# Design review: a minibinder against a Nudix hydrolase domain

The target was a Nudix hydrolase domain-containing protein from the Parcubacteria group.

Target sequence: MPNYEKFMISQVGVWVKDGKVLILEDASKPGLYVIPGGRIDEQEEAEVAFARELKEEIGMDVFEKGEHLMTYPWYAGERKVPYCAVAYRITSDHADIQLSFEHLQYKWITQEEINDYNYIWPCTAEMLRKGFERKEI

Starting binder: SDEYEEIFERLAKRALKKLGIEDQEEIDMLEEILRKKFSIMLENGEKFTEESLYETFKKIIIYVVRVNNNDDDYERYR

This is the structural model for those sequences.
């Protein structure tokens, strides 16, 4: 059998609104931030997983999934777990963020503030920056 | 306030005891996390009862312990 790598897939939604992007502080690592989203469960359709995670983490029931922003595979942590993050732009009129217990707080940050925060993933800052890029010139 | 500190200490200790957390270093780390969450809830004016706060504390403890003990880096990355 070929020795292909098997990656764990997580999807995240980069939500830029009024010149700011949403980040969440992880409860297990205070001071470290993530983009809303999460893993695809076994046998779960990707679009179902994405909507489920946004609803679970920030209470978002309605959103538009926009363009793909970035795919970033890496070997995570000491155990070198093969992980892959996929970032999509999202838009929504959702106003009332309802955090799950997995997060301590949320913040809306500007593009200039991205480097003022620390992130769990090596790719998060770049994913956030891509959220501020125009689709086309 | 002194009233909120009493509530915090009682409910955090209750949750840690319920979940069998006995290592003092782990207790100290978990209490720091719970205290930060409670402080943010108070700053935001979030409404709670003692029972809902206790349940929130238990869920946070379970999450943090799972991330730190069972699948180190992989759980941390969700």
């Amino acid at each position: 059998m070929p020795n292909y790598e098997k990656f764990m897939i997580s999807q995240v939604g980069v939500w830029v609104k009024d010149g700011k992007v949403l980040i969440l502080e992880d409860a297990s690592k205070p001071g470290l931030y993530v983009i809303p989203g999460g893993r695809i469960d076994e046998q779960e359709e990707a679009e179902v997983a994405f909507a489920r995670e946004l609803k679970e983490e920030i209470g978002m029931d309605v959103f538009e999934k926009g363009e793909h922003l970035m795919t970033y595979p890496w070997y995570a942590g000491e155990r070198k777990v093969p992980y892959c993050a996929v970032a999509y732009r999202i838009t929504s009129d959702h106003a009332d963020i309802q955090l799950s217990f997995e997060h301590l707080q949320y913040k809306w940050i500007t593009q200039e503030e991205i480097n003022d925060y620390n992130y769990i993933w090596p790719c998060t800052a770049e994913m956030l920056r891509k959220g501020f890029e125009r689709k086309e010139i | 306030s002194d009233e909120y500190e009493e509530i915090f200490e009682r409910l955090a200790k209750r949750a840690l005891k319920k979940l069998g957390i006995e290592d003092q270093e782990e207790i100290d780390m978990l209490e720091e996390i719970l205290r930060k969450k409670f402080s943010i809830m108070l700053e935001n004016g979030e409404k709670f009862t003692e029972e809902s706060l206790y349940e929130t504390f238990k869920k946070i403890i379970i999450y943090v312990v799972r991330v730190n003990n069972n699948d180190d880096d992989y759980e941390r990355y969700r």

All structures and binding outcomes here were computed from models, not measured.

## The target's F101–Q105 stretch and the binder's tail

Step 1 introduced I40V, I60F and R78E, which I read as a large predicted loss for binding. The shorter V40 no longer reached target L104, while F60 spread onto target A27 and L104. Hydrogen bonds from binder K37 to target H103 and from binder Y63 to target D26 disappeared, perhaps through crowding by the new ring. The starting design remained the template.

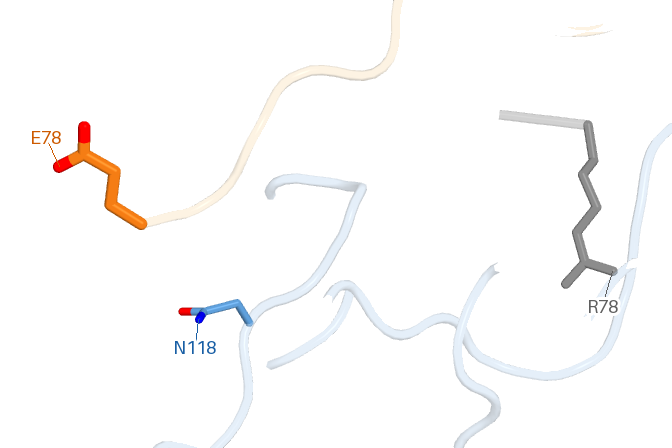
R78E near target N118, with the old binder laid onto the new pose (old side chain gray, new orange, target blue). Dashes in these pictures mark polar contacts in a single prediction; a bond that most other predictions lack is treated as absent in the text.

After step 2 (N40 from I40N, plus D71P, D73A and R78H), the modelled interface was more stable. The pose shifted, and N40 hydrogen-bonded to the backbone of target L104, which an isoleucine side chain cannot do. Where R78 had only grazed the surface, H78 bonded to target E102 and, through its backbone, to target S10, R39 and Y83. P71 and A73 made no lasting contact. The added hydrogen bonds probably helped, though no substitution was isolated; all four entered the template.

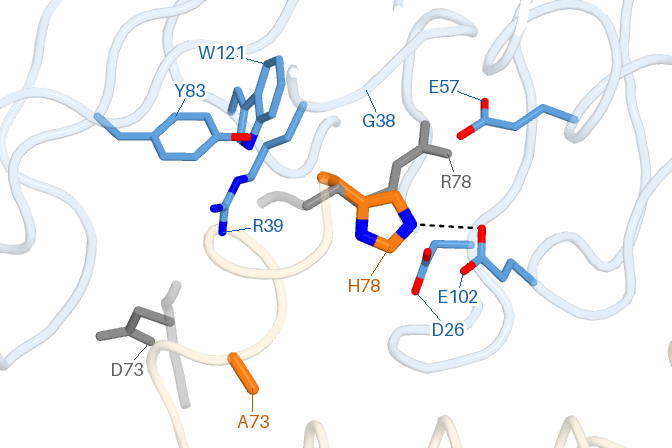
R78H and D73A, with target D26, R39, Y83 and E102.

Step 3 modified the binder through K36E, K37L, E75D and Y77S, and predicted affinity fell sharply. No reliable pose emerged, so the cause is uncertain. E36 would face the like charge of target E25, formerly its salt-bridge partner, and L37 could not replace lysine's bonds to the target backbone at S100 and H103. The template was kept.

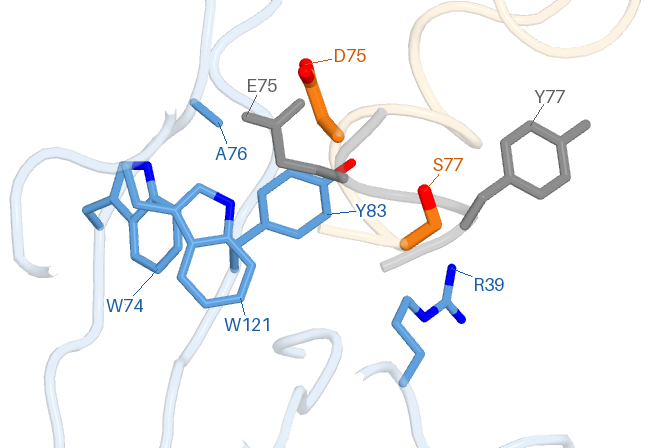
E75D and Y77S, with target R39, A76 and Y83.

## The target's D26–K29 stretch and R79 loop

In silico, affinity declined in step 4, and its N44Q, K59L, V67K and D72E were dropped. L59 and K67 kept their predecessors' partners, and Q44 settled against target Y106. As the pose shifted, the longer E72 bonded to target Y83 instead of forming a salt bridge with target R79, possibly a poor exchange.

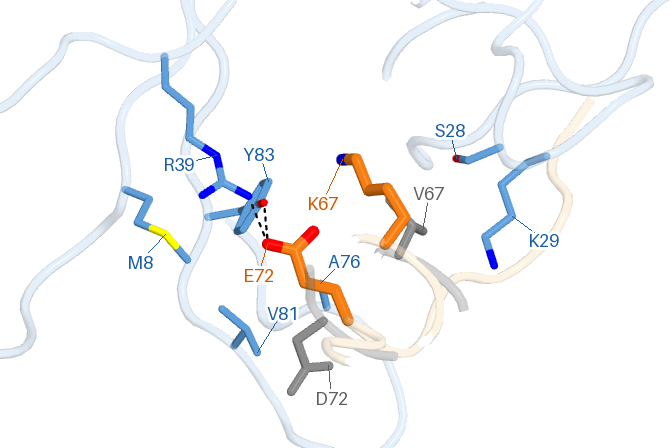
D72E and V67K, with target S28, V81 and Y83.

In the step 5 variant (K36L, Y63F, D72S and Y74F), predicted binding was far weaker than in the template, which stayed. The uncharged L36 and S72 lost the salt bridges to target E25 and R79. F63 lacked the hydroxyl that had bonded to target D26, and F74 left target D26 and W121 for K29. The accumulated polar losses may explain the drop.

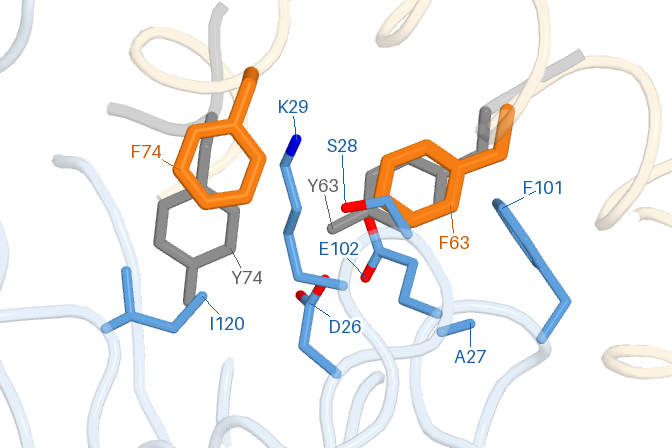
Y63F and Y74F, with target D26, K29, F101 and I120.

Step 6 brought Y63K, N68H, Y74I and Y77L, and the computed consequence was worse binding. In a shifted pose, K63 gained a salt bridge to target E102 but lost target D26 and A27. I74 left target D26, I120 and W121 for M8 and Y83, while H68 and L77 contributed little contact. Removing both rings from beside target D26 may have been costly. Nothing carried forward.

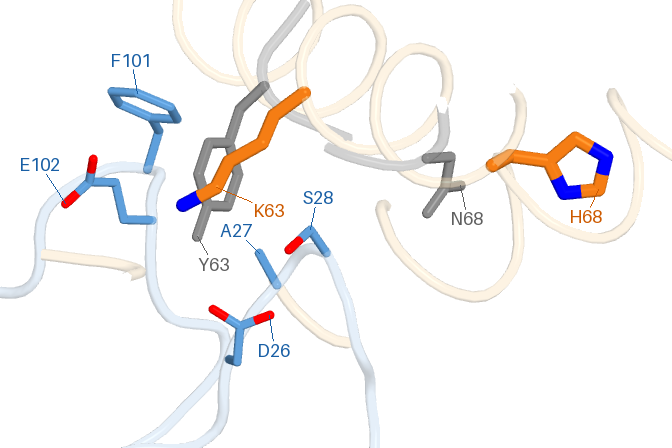
Y63K and N68H, with target D26, S28, F101 and E102.

To my eye, step 7 (K36Y, T56I, Y63K and D72W) was a predicted non-event, leaving the template unchanged. The pose moved: K63 retained only target S28, and W72 met target R79 without a salt bridge. However, Y36 hydrogen-bonded to target E25, and I56 rested more fully on target F101. Such gains may have offset the losses; Y63 was evidently replaceable in this setting.

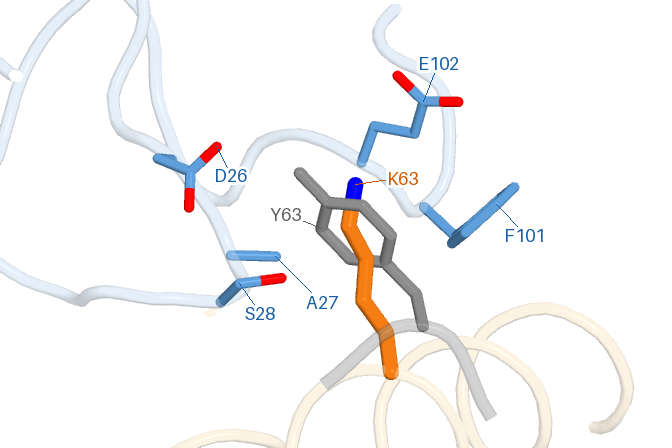
Y63K, with target D26, S28 and F101.

## The target's Q98–Y106 edge and the patches around Y83 and I120

After K36R, K37Y and I60T in step 8, the modelled interface was much less stable, so the template stood. R36 preserved the salt bridge to target E25. Y37 lay against target F101, abandoning lysine's bonds to the target backbone, and T60 exchanged nonpolar contact with that same F101 for a bond to its backbone. These latter two seem the likelier causes.

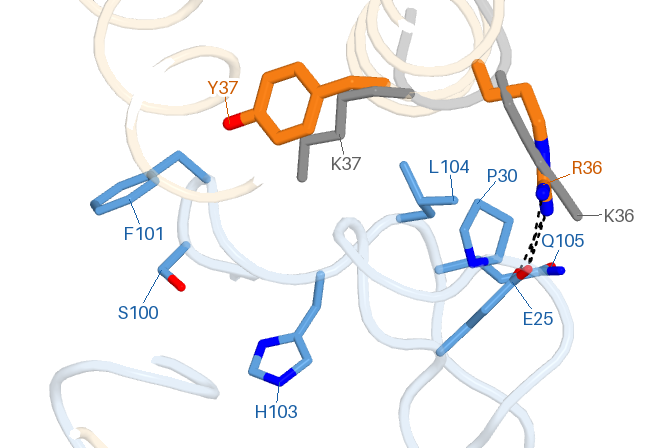
K37Y and K36R, with target E25, S100, F101 and H103.

Through R14K, E75F and R76E in step 9, predicted affinity rose. K14 stayed clear of the target. F75 met target A76 and Y83, as glutamate had, with a ring probably better suited to their nonpolar surfaces. E76 lost a backbone bond to target R39 but put negative charge near target R39 and R79. Elsewhere, binder N44 and E46 gained contact with target Y106 and Q98, respectively. Credit could not be divided, and this variant became the template.

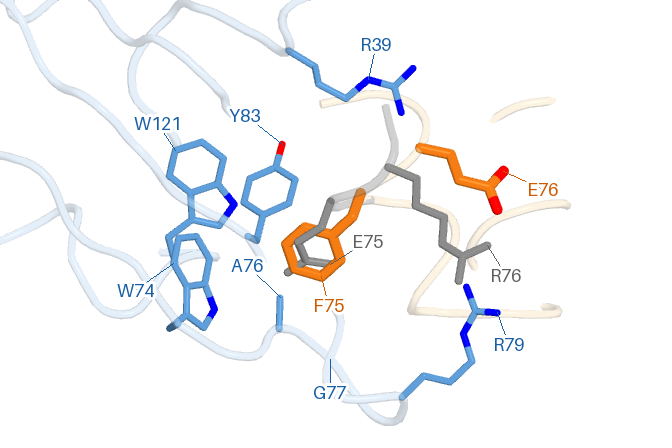
E75F and R76E, with target R39, A76, R79 and Y83.

Step 10 (N40S, N44P and V67I) lowered computed affinity and was set aside. S40 still bonded to target L104 but missed target Q105, and I67 stayed on target S28. P44 lost target Y106, and the binder's E46–K47 loop released target Q98 and L99. Proline may have disturbed the helix leading into that loop.

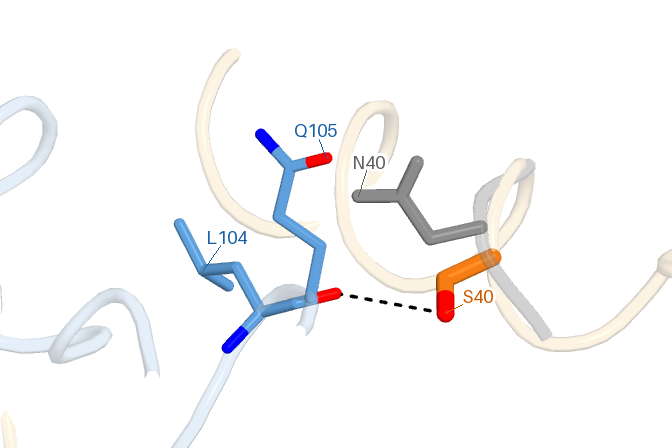
N40S, with target L104 and Q105.

With I33M, E46Q and Y77F in step 11, binding was predicted to be weaker than in the template, which was retained. M33 added target A27, Q46 kept glutamate's contacts, and F77 remained peripheral. Binder K47 lost its backbone bond to target Q98, but otherwise the contacts do little to explain the decline.

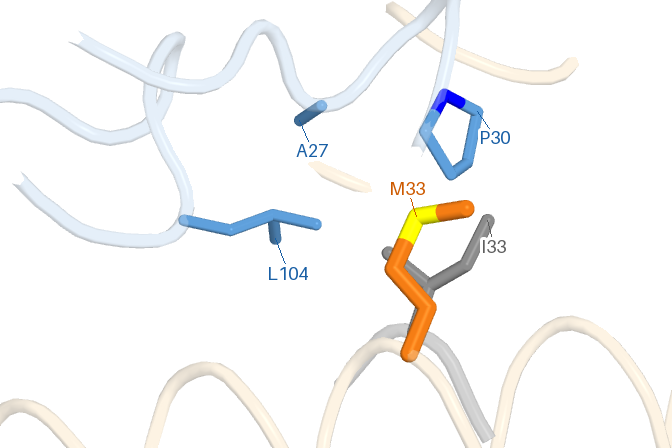
I33M, with target A27, P30 and L104.

Step 12 tried D2G, K18E and Y74W, and modelled binding held. Binder positions 2 and 18 lay outside the interface. The larger tryptophan kept tyrosine's partners, reached target V34 and W121, and hydrogen-bonded to target D26. The extra contact brought no evident net benefit, and the substitutions were not adopted.

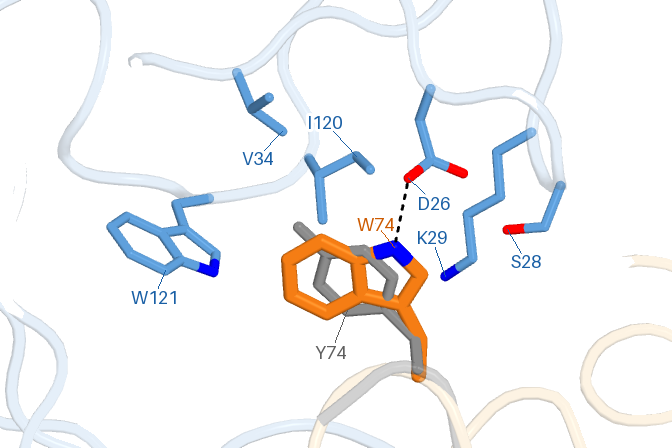
Y74W, with target D26, V34, I120 and W121.

I counted step 13 (K14R, V67S, F75D and H78R) as a predicted loss, and the template remained. R14 stayed off the target, while S67 gained hydrogen bonds to target S28 and K29. But D75 left target A76 and Y83, and R78 lost the backbone bonds to target S10, R39 and Y83. Loosening the binder's tail probably outweighed the gain.

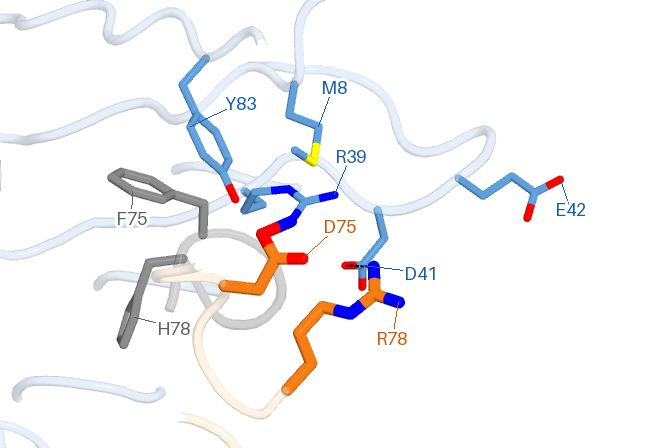
H78R and F75D near target R39, D41 and Y83, with the old binder laid onto the new pose.

Following E46D, T56Y and E76Q in step 14, the interface was expected to be far less stable, and none was kept. Y56 added bonds to the target backbone from L99 to F101, and the backbone of Q76 bonded to target R39. Yet the shorter D46 lost target Q98 and L99, and binder N44 and K47 lost their holds nearby. Release of this edge may have mattered more than the new bonds.

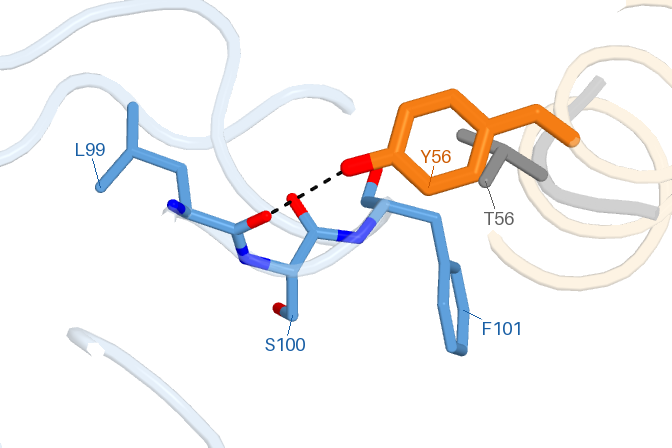
T56Y, with target L99, S100 and F101.

Step 15 altered the binder through I33V, I60R and F75L, and predicted affinity dropped steeply. The complex could not be modelled reliably, so contacts offer no explanation. A charged arginine where I60 had met the ring of target F101 is a plausible suspect. The template was unchanged.

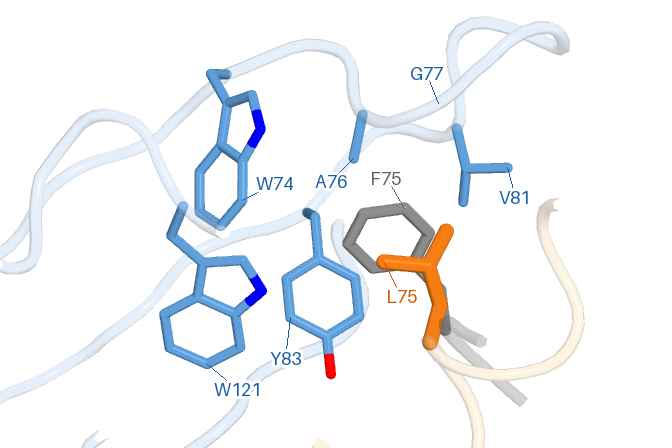
F75L, with target W74, A76 and Y83.

In silico, step 16 (N40R, E46D, V64A and F75L) fell far below the template in affinity and was discarded. L75 kept target A76 and Y83 and added V81, while binder position 64 remained marginal. R40 bonded to target Q105 instead of the L104 backbone, and D46 again disengaged, making that edge the likelier source of trouble.

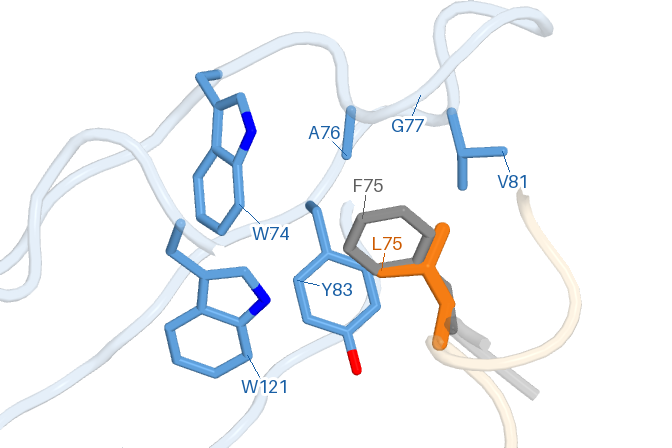
F75L, with target A76, V81 and Y83.

In the step 17 variant (N40D, E46A, N68Y and E76G), modelled binding was much weaker, and the template stayed. D40, lacking asparagine's hydrogen-bond donor, lost the bond to the backbone of target L104. A46 gave up target Q98 and L99, Y68 and G76 found no stable partner, and the pose shifted. The same edge again seemed implicated.

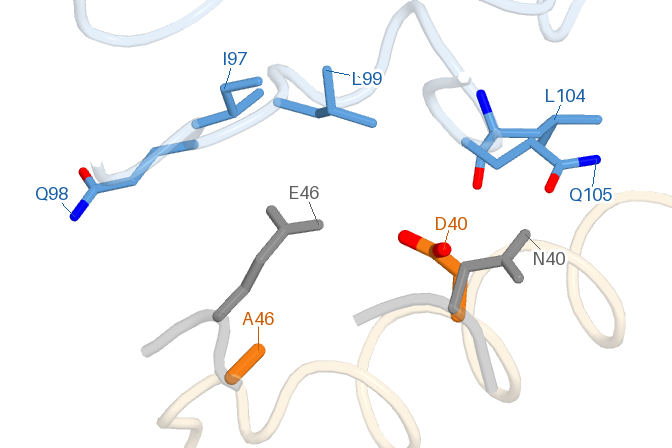
N40D and E46A, with target Q98, L99, L104 and Q105.

## The target's A27–P30 loop

Step 18 combined I33R, Y63L, V64A and E76D, and predicted binding held about level. L63 lost target D26 and E102 but still covered target A27, S28 and F101, while A64 fell out of contact. R33 bonded to the backbone of target A27, and D76 formed a salt bridge with target R79, perhaps in compensation. The template was not replaced.

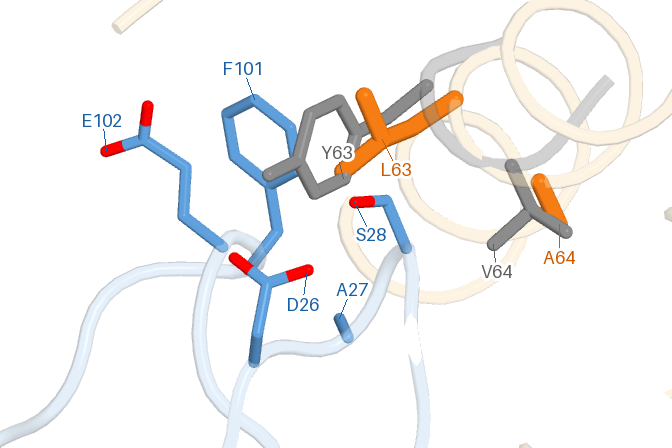
Y63L and V64A, with target D26, A27, S28 and F101.

## The whole interface

The best design overall came from step 9. It carried R14K, I40N, D71P, D73A, E75F, R76E and R78H, and was predicted to bind better than the start, with a confidently modelled interface.

Final binder: SDEYEEIFERLAKKALKKLGIEDQEEIDMLEEILRKKFSNMLENGEKFTEESLYETFKKIIIYVVRVNNNPDAYFEYH

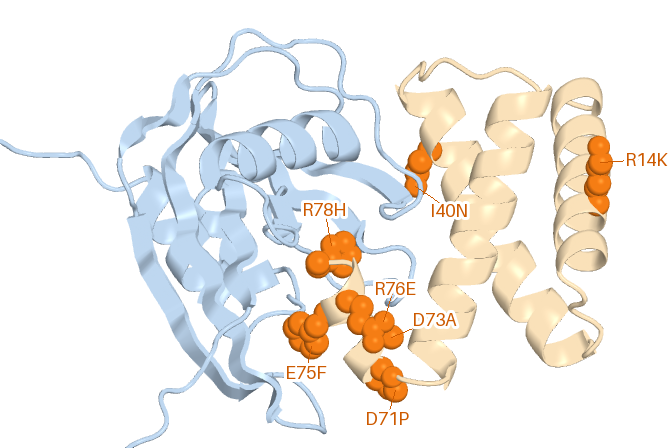
The final complex, with the target pale blue, the binder pale orange and side chains that differ from the start as orange spheres.

Because substitutions always came in groups, the preferences of individual positions are inferences. The predictions favor polar side chains that reach the backbone of the target's Q98–Y106 edge: lysine at binder position 37, asparagine at 40 and glutamate at 46. They also favor isoleucine at 60 against target F101, phenylalanine at 75 against target A76 and Y83, and histidine at 78, whose backbone anchored the tail at target S10, R39 and Y83.

Binder K36 and D72 supplied charges complementary to target E25 and R79, and binder Y63 and Y74 flanked target D26. These positions had more latitude: tyrosine at 36, leucine or lysine at 63 and tryptophan at 72 or 74 all appeared in variants predicted to match their template.

The predictions argue against replacing binder K37 or I60, shortening E46, placing proline at 44, or giving up the hydrogen bonds that N40 and H78 made to the target.